# Designing a minibinder against an archaeal DUF4406 protein

The target is a DUF4406 domain-containing protein from Archaea.

Target sequence: MKSVFLAGSRKFFDDIEKSVLVLKNNNINVATAGKWDNTQEDSLESEKSALLRAFKEIDRSDIVYIYAVEGHIGKTVAMEIAYAYARKKELIALHEIEDFSAQALISKVIDISELVEYCK

Starting binder sequence: VPRLSKLSTLALLAFLLGVLKDDPDNPEAREALAAIEEQFERNRDDDDEDDRAIQAMIEIVKGV

Structure prediction before any mutation:
């Protein structure tokens, strides 16, 4: 059974949490970067800690799944894609990524229910 | 080396981190890191959130 790191913009937080529950209810190991609504100040050390935490969870996963409705990604998701690619992780997305260079690194575009079946 | 956007710089740093974790002495990755750091230091703005992210990534990659 394959494990998943679920990546996406903070604006999809509610949908990402629902997707985490779907994956967990199907006995799939899933991680995220953690809660992004933390009121922590933007500082160099807090930025380093958040990045290191995300990369550690990617290292522990088989699949990095990009939850980006209409394929819009920001700087954090772009870094997670590039890191995952360098670490030879399978990159799968909910929607085709708008950025052509990032989309070139995506192996599959499938929804959450299809991802559940793929992980089995 | 052409000047990169801040987004492209962040993606490249993340890629270099991934490479260096398996091959810490990779000469092309170390050279690319040094070039990015040199260009970044010339134009550094500690109050810019993208520059804080770039600095954070440089420090992470150098620590490998």

Every structure and effect described here is a computed prediction, and none comes from a binding measurement.

## Helices 1 and 3 along the target surface

The first mutant changes binder alanine 11 to serine and glutamate 59 to valine. Ala11, in helix 1, only grazes target Ala78, Met79 and Ala82. Glu59, in helix 3, lies against target Lys48 and forms a salt bridge with it, although the like-charged target Glu45 is close. The pair is predicted to strongly disfavor complex formation. Ser11 keeps the same faint contacts, while Val59 hardly reaches Lys48. The lost salt bridge is a plausible cause, but a hydroxyl beside nonpolar target residues could also be costly.

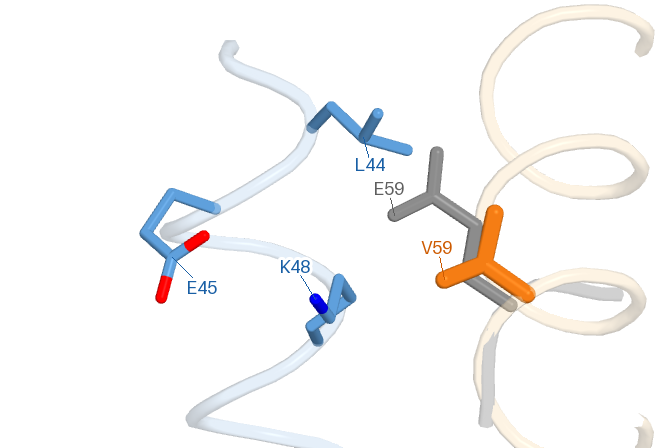
Glutamate 59 to valine near target Leu44, Glu45 and Lys48, with the old side chain gray, the new one orange and target residues blue. In every panel, a dashed line is a polar contact in that particular model; the text goes by what most predictions agree on, which may be fewer bonds.

Binder Leu7, early in helix 1, rests against target Lys75. If leucine 7 is changed to methionine, binding is likely to be better. Met7 keeps the Lys75 contact and also reaches target Gly74 and Ala78, probably because its longer, unbranched side chain can settle along more of the surface. This mutant becomes the running best.

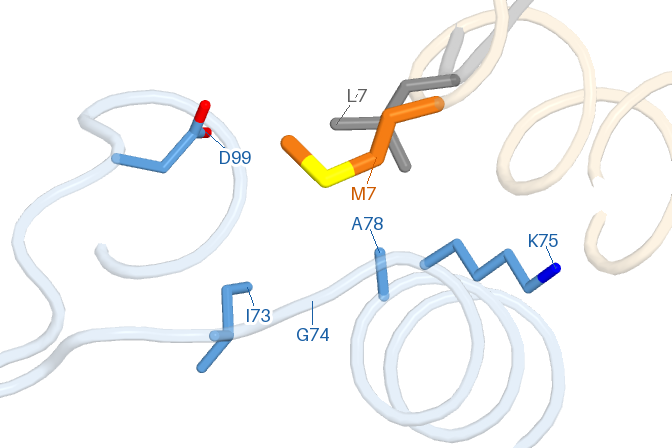
Leucine 7 to methionine, with target Gly74, Lys75 and Ala78.

Here binder glycine 18 to leucine is examined with arginine 52 to aspartate. Gly18, in helix 1, sits lightly against target Tyr83, Ala86 and Arg87, and Arg52, in helix 3, lies on target Asp42 and Leu44. Predicted binding is greatly diminished, and the mutant has no reliable docked position. Leucine may not fit where glycine lets the helix approach closely, and aspartate may be repelled by target Asp42. Either could be responsible.

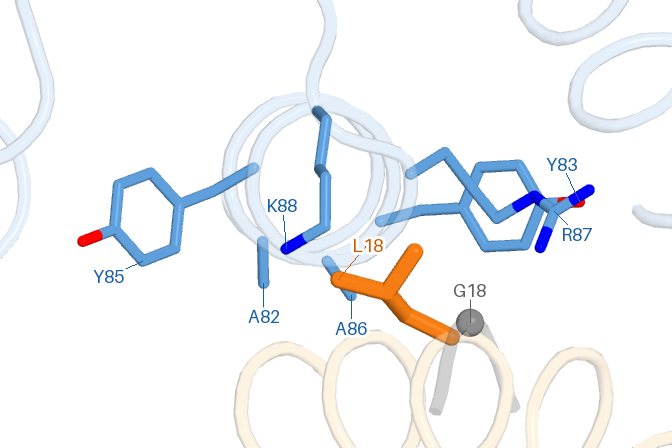
Glycine 18 to leucine, laid onto the earlier design's pose beside target Tyr83, Ala86 and Arg87.

The next mutant combines binder leucine 17 to isoleucine with glutamate 59 to alanine. Leu17, in helix 1, contacts the rings of target Phe55 and Tyr83, and Glu59 pairs with target Lys48. These replacements likely disfavor complex formation by a wide margin. Ile17 touches the same rings, and Ala59 still meets Lys48 but cannot form the salt bridge. Two mutants lacking that bridge have now fared badly, which suggests it matters, though the branching of isoleucine could also disturb the fit.

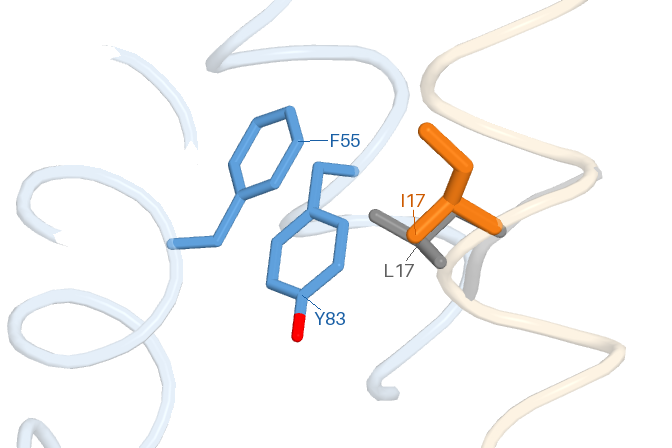
Leucine 17 to isoleucine, with target Phe55 and Tyr83.

## The edges of the contact patch

Binder Lys21, late in helix 1, forms a salt bridge with target Asp59, hydrogen-bonds to target Tyr83 and lies against Tyr83 and Arg87. Binder Ala53, in helix 3, just brushes target Glu47 and Lys75. If lysine 21 is changed to leucine and alanine 53 to arginine, binding is likely to be comparable. Leu21 keeps the packing but loses the polar bonds, while Arg53 gains a salt bridge with target Glu47 and a hydrogen bond to target Thr76. The changes might offset each other, or each might matter little. The running best still carries only the Met7 replacement.

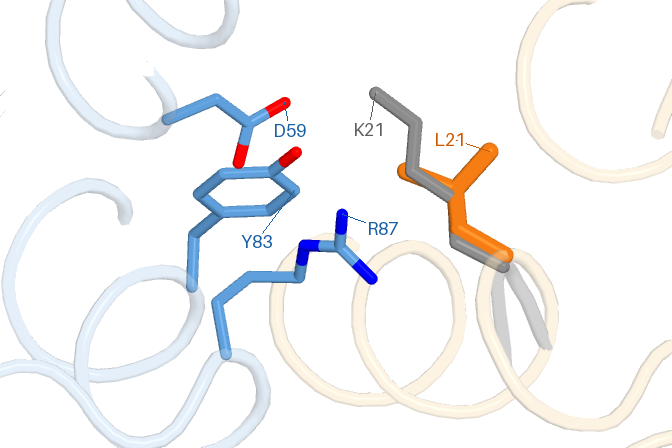
Lysine 21 to leucine, with target Asp59, Tyr83 and Arg87.

Binder phenylalanine 15 to tryptophan is examined together with glutamine 55 to leucine. Phe15, in helix 1, covers target Tyr85 and Ala86, and Gln55, in helix 3, touches target Leu44. Predicted binding is essentially unaffected. Trp15 retains Ala86 but loses Tyr85, and Leu55 still meets Leu44. The larger ring and the more hydrophobic side chain reach no new partners, which may be why the pair brings no gain.

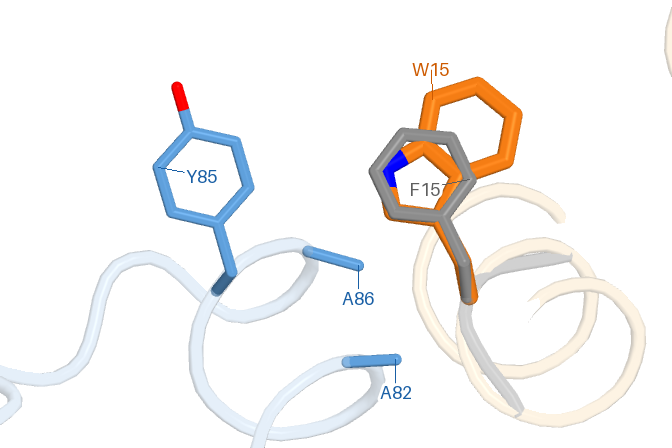
Phenylalanine 15 to tryptophan, with target Ala82, Tyr85 and Ala86.

## Helix 2 and the central contacts

Binder Gln39, in helix 2, has no lasting contact with the target. Glutamine 39 to glutamate likely leaves complex formation unaffected. Glu39 makes no steady contact either, so its charge is presumably too distant to count.

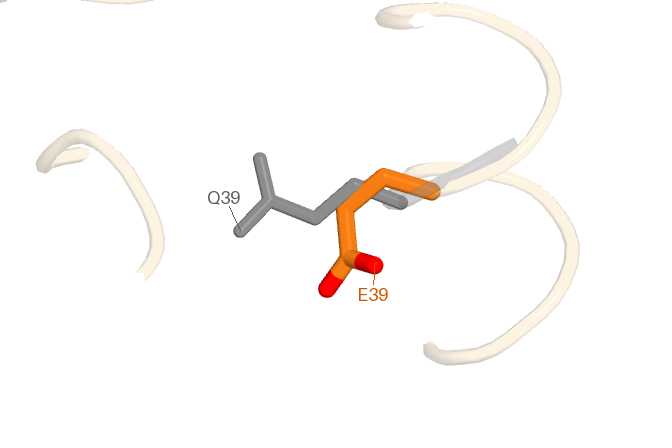
Glutamine 39 to glutamate, with no target residue near enough to draw.

In helix 1, binder Ala11 skims target Ala78, Met79 and Ala82, while binder Ala14 sits against target Phe55 and Met79. If alanine 11 is changed to arginine and alanine 14 to serine, binding is likely to be comparable. Arg11 lies on Ala78 and forms a salt bridge with target Asp99. Ser14 keeps only Met79, and binder Met7 loses touch with target Gly74 and Ala78. The new bridge may be offset by the lost packing, and serine seems small enough to fit at position 14.

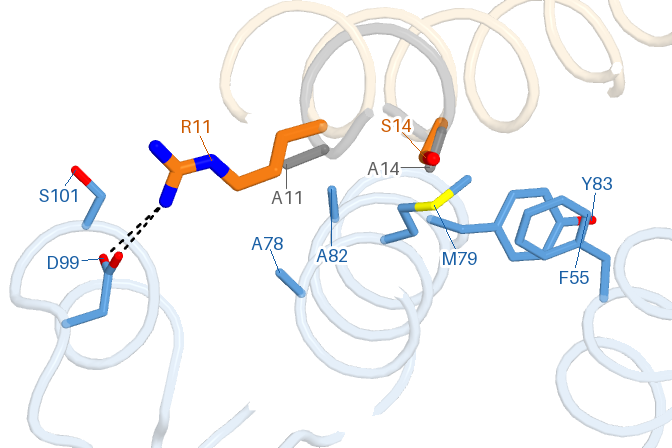
Alanine 14 to serine and alanine 11 to arginine, with target Phe55, Ala78, Met79 and Asp99.

Here binder alanine 53 to arginine is examined alone, at the position that lightly touches target Glu47 and Lys75. Predicted binding is about the same. Arg53 again bridges to Glu47 and hydrogen-bonds to target Thr76, and binder Asp50 now packs against Lys75. The new polar bonds may barely repay the cost of shedding water and fixing a flexible side chain in place.

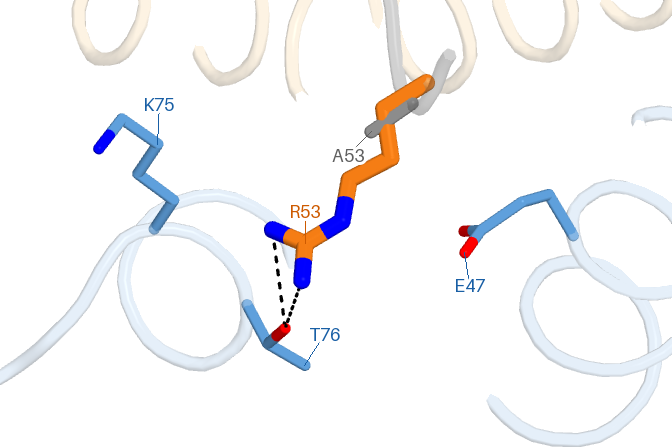
Alanine 53 to arginine, with target Glu47, Lys75 and Thr76.

The next mutant changes binder alanine 14 to isoleucine and aspartate 22 to alanine. Ala14 faces target Phe55 and Met79, and Asp22, at the end of helix 1, forms a salt bridge with target Arg87. The pair is predicted to strongly disfavor complex formation, and no dependable binding pose emerges. Crowding at position 14 and loss of the bridge are both possible causes, which this mutant cannot separate.

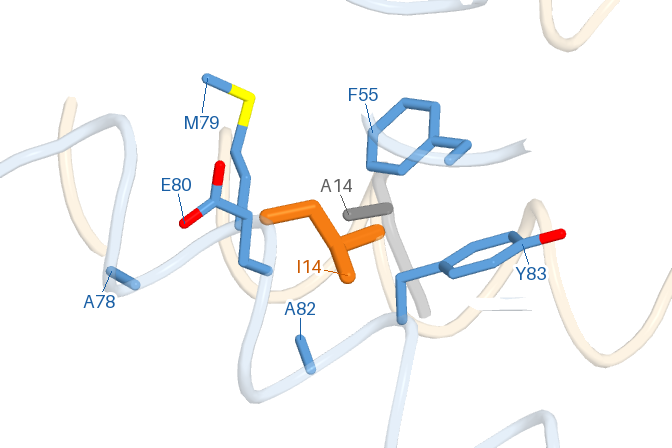
Alanine 14 to isoleucine, laid onto the earlier design's pose among target Phe55, Met79, Ala82 and Tyr83.

Binder Ser8 is in helix 1 but makes no consistent target contact. If serine 8 is changed to alanine, binding is likely to be comparable. Ala8 also stays clear of the target, and alanine's greater preference for helices brings no evident benefit.

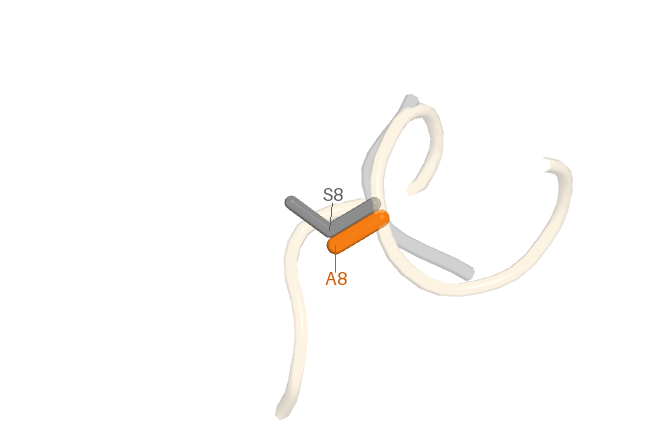
Serine 8 to alanine, with no target residue within drawing range.

Binder alanine 14 to isoleucine is now examined by itself, opposite target Phe55 and Met79. Predicted binding is sharply diminished, again without a trustworthy pose. This replacement is thus enough to explain the earlier result, leaving the value of binder Asp22 unknown. Since alanine and serine are both accommodated, size is the likely problem: a bulky, branched side chain would hold helix 1 away from the target, even though the surroundings are hydrophobic.

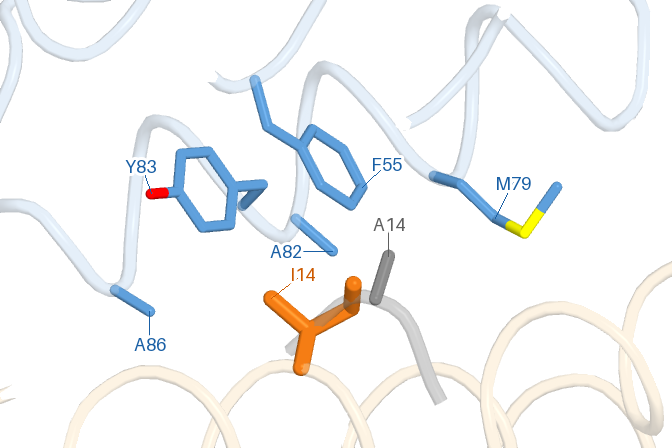
Alanine 14 to isoleucine, with target Phe55, Met79, Ala82, Tyr83 and Ala86.

Binder Phe40, in helix 2, does not steadily touch the target. Phenylalanine 40 to histidine likely leaves complex formation unaffected. His40 is also out of contact, so the more polar ring apparently has little bearing on the interface.

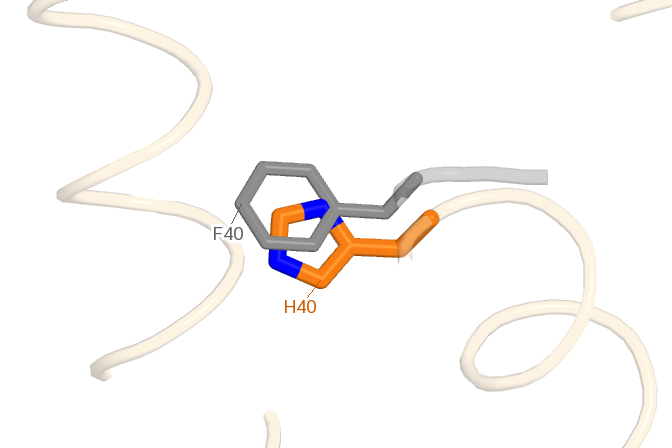
Phenylalanine 40 to histidine, with no target residue close enough to show.

## Positions 21 and 53 and their outlying companions

Binder Lys21 makes polar bonds to target Asp59 and Tyr83 and rests on Tyr83 and Arg87. If lysine 21 to leucine is made alone, binding is likely to be comparable. Leu21 preserves only the packing. Nonpolar contact seems able to stand in for the polar bonds, with no need for compensation from binder Arg53.

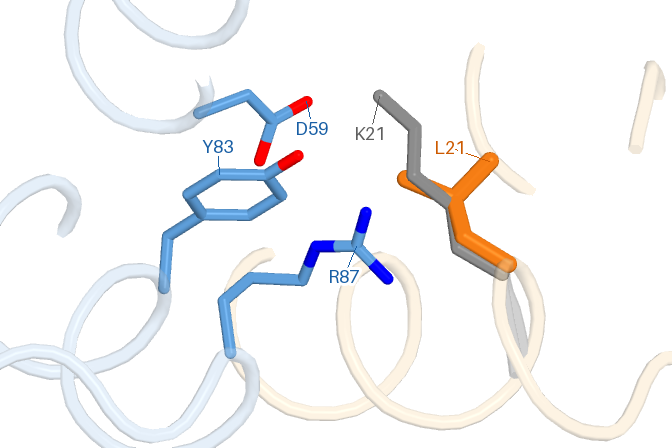
Lysine 21 to leucine, with target Asp59, Tyr83 and Arg87.

Here binder valine 1 to serine is examined with alanine 53 to arginine. Val1, in the N-terminal loop, has no regular target contact, and Ala53 grazes target Glu47 and Lys75. Predicted binding is enhanced. Ser1 stays away from the target, while Arg53 forms its salt bridge with Glu47, this time without the Thr76 hydrogen bond.

Elsewhere, binder Phe15 gains target Ala82 and binder Asp50 packs on target Lys75. Binder Met7, Gln55 and Ala56 lose contact with target Gly74, Leu44 and Glu47, respectively. Arg53 alone gave no gain and Ser1 is untested alone, so the credit belongs to the pair, and the contacts do not clearly explain it. This mutant becomes the running best, carrying Ser1, Met7 and Arg53.

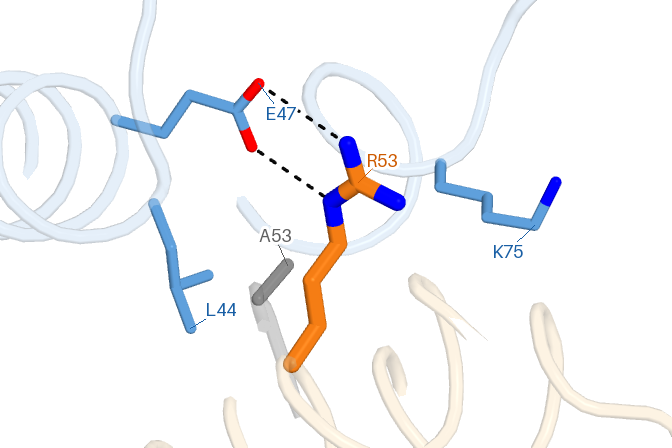
Alanine 53 to arginine, with target Leu44, Glu47 and Lys75.

Binder Ile36, in helix 2, has no stable contact with the target. Isoleucine 36 to valine likely leaves complex formation unaffected. Val36 is equally uninvolved, and the binder appears to tolerate the slightly smaller side chain.

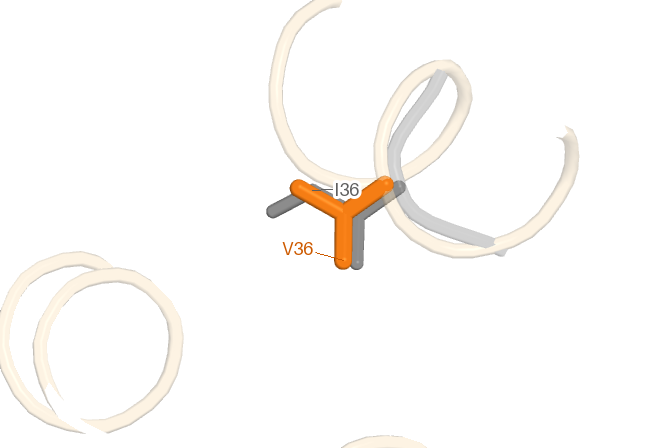
Isoleucine 36 to valine, with no target residue near enough to appear.

In the new running best, binder Lys21 still bonds to target Asp59 and Tyr83 and lies against target Arg87. If lysine 21 is changed to leucine in this background, binding is likely to be comparable. Leu21 packs against Tyr83 and Arg87, and binder Gly18 loses its backbone hydrogen bond to Arg87. Meanwhile binder Ala14, Arg53 and Gln55 pick up target Phe55, Thr76 and Leu44, respectively. Gains and losses appear to balance.

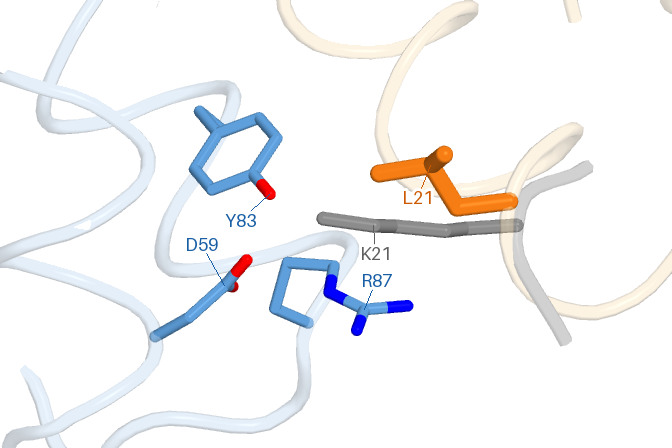
Lysine 21 to leucine, with target Asp59, Tyr83 and Arg87.

Binder lysine 21 to leucine is next examined with asparagine 43 to aspartate. Lys21 engages target Asp59, Tyr83 and Arg87, whereas Asn43, in helix 2, has no persistent target contact. Predicted binding is little changed. Leu21 again trades polar bonds for packing, the backbone bond from binder Gly18 disappears, and Asp43 remains off the interface. The extra negative charge seems to matter little, and neither replacement is kept.

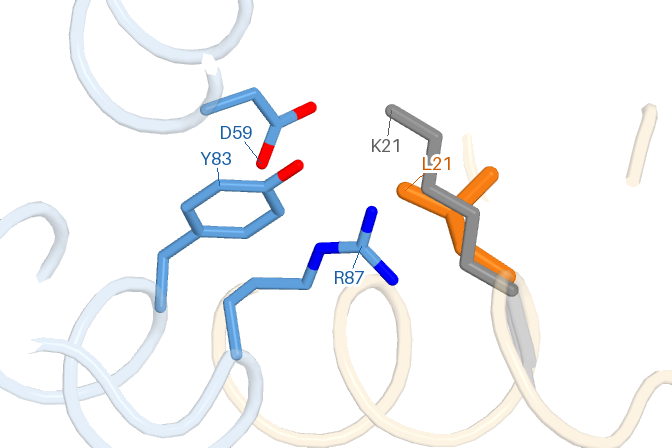
Lysine 21 to leucine in the mutant that also carries Asp43, with target Asp59, Tyr83 and Arg87.

## What the target wants from a binder

The best design overall carries valine 1 to serine, leucine 7 to methionine and alanine 53 to arginine. It is predicted to bind better than the starting design, and its interface is modelled with confidence.

Final binder sequence: SPRLSKMSTLALLAFLLGVLKDDPDNPEAREALAAIEEQFERNRDDDDEDDRRIQAMIEIVKGV

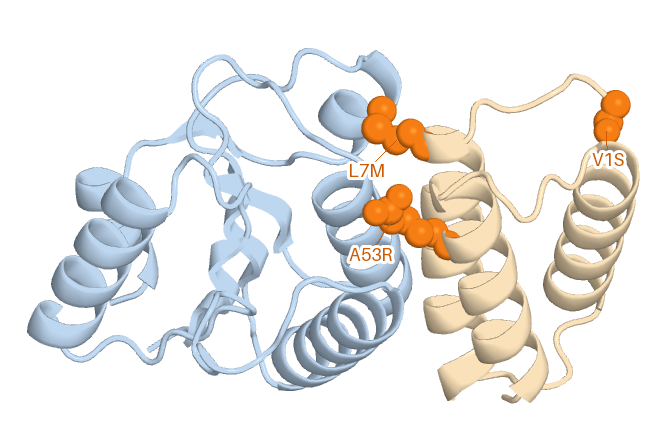
The final complex, with the target pale blue, the binder pale orange and the side chains that differ from the start as orange spheres.

The predictions favor a closely fitted hydrophobic center on binder helices 1 and 3. Methionine is preferred over leucine at position 7, against target Lys75 and Ala78. Binder Leu10, Ala14 and Met57 gather around target Met79, Phe15 covers target Ala82, Tyr85 and Ala86, Leu17 meets target Phe55 and Tyr83, and Ile60 lies on target Lys48 and Leu52. Of these, positions 10, 57 and 60 are untested. Position 14 calls for a small side chain, and glycine is the cautious choice at 18, where the backbone bonds to target Arg87.

Around that center, the models show complementary charges: binder Asp22 with target Arg87, Asp50 with target Lys75, Arg53 with target Glu47, and Lys21 with target Asp59. A salt bridge does not guarantee a predicted gain, since leucine serves as well at 21 and Arg53 helps only in company with Ser1. Binder Glu59 seems worth keeping, although it is never replaced alone and its bridge to target Lys48 is not among the final model's listed contacts.

The clearest thing to avoid is isoleucine at 14. The predictions also disfavor Leu18 with Asp52, Ser11 with Val59, and Ile17 with Ala59, without settling which member of each pair is responsible. The replacements tried at position 8 and in helix 2 make little predicted difference.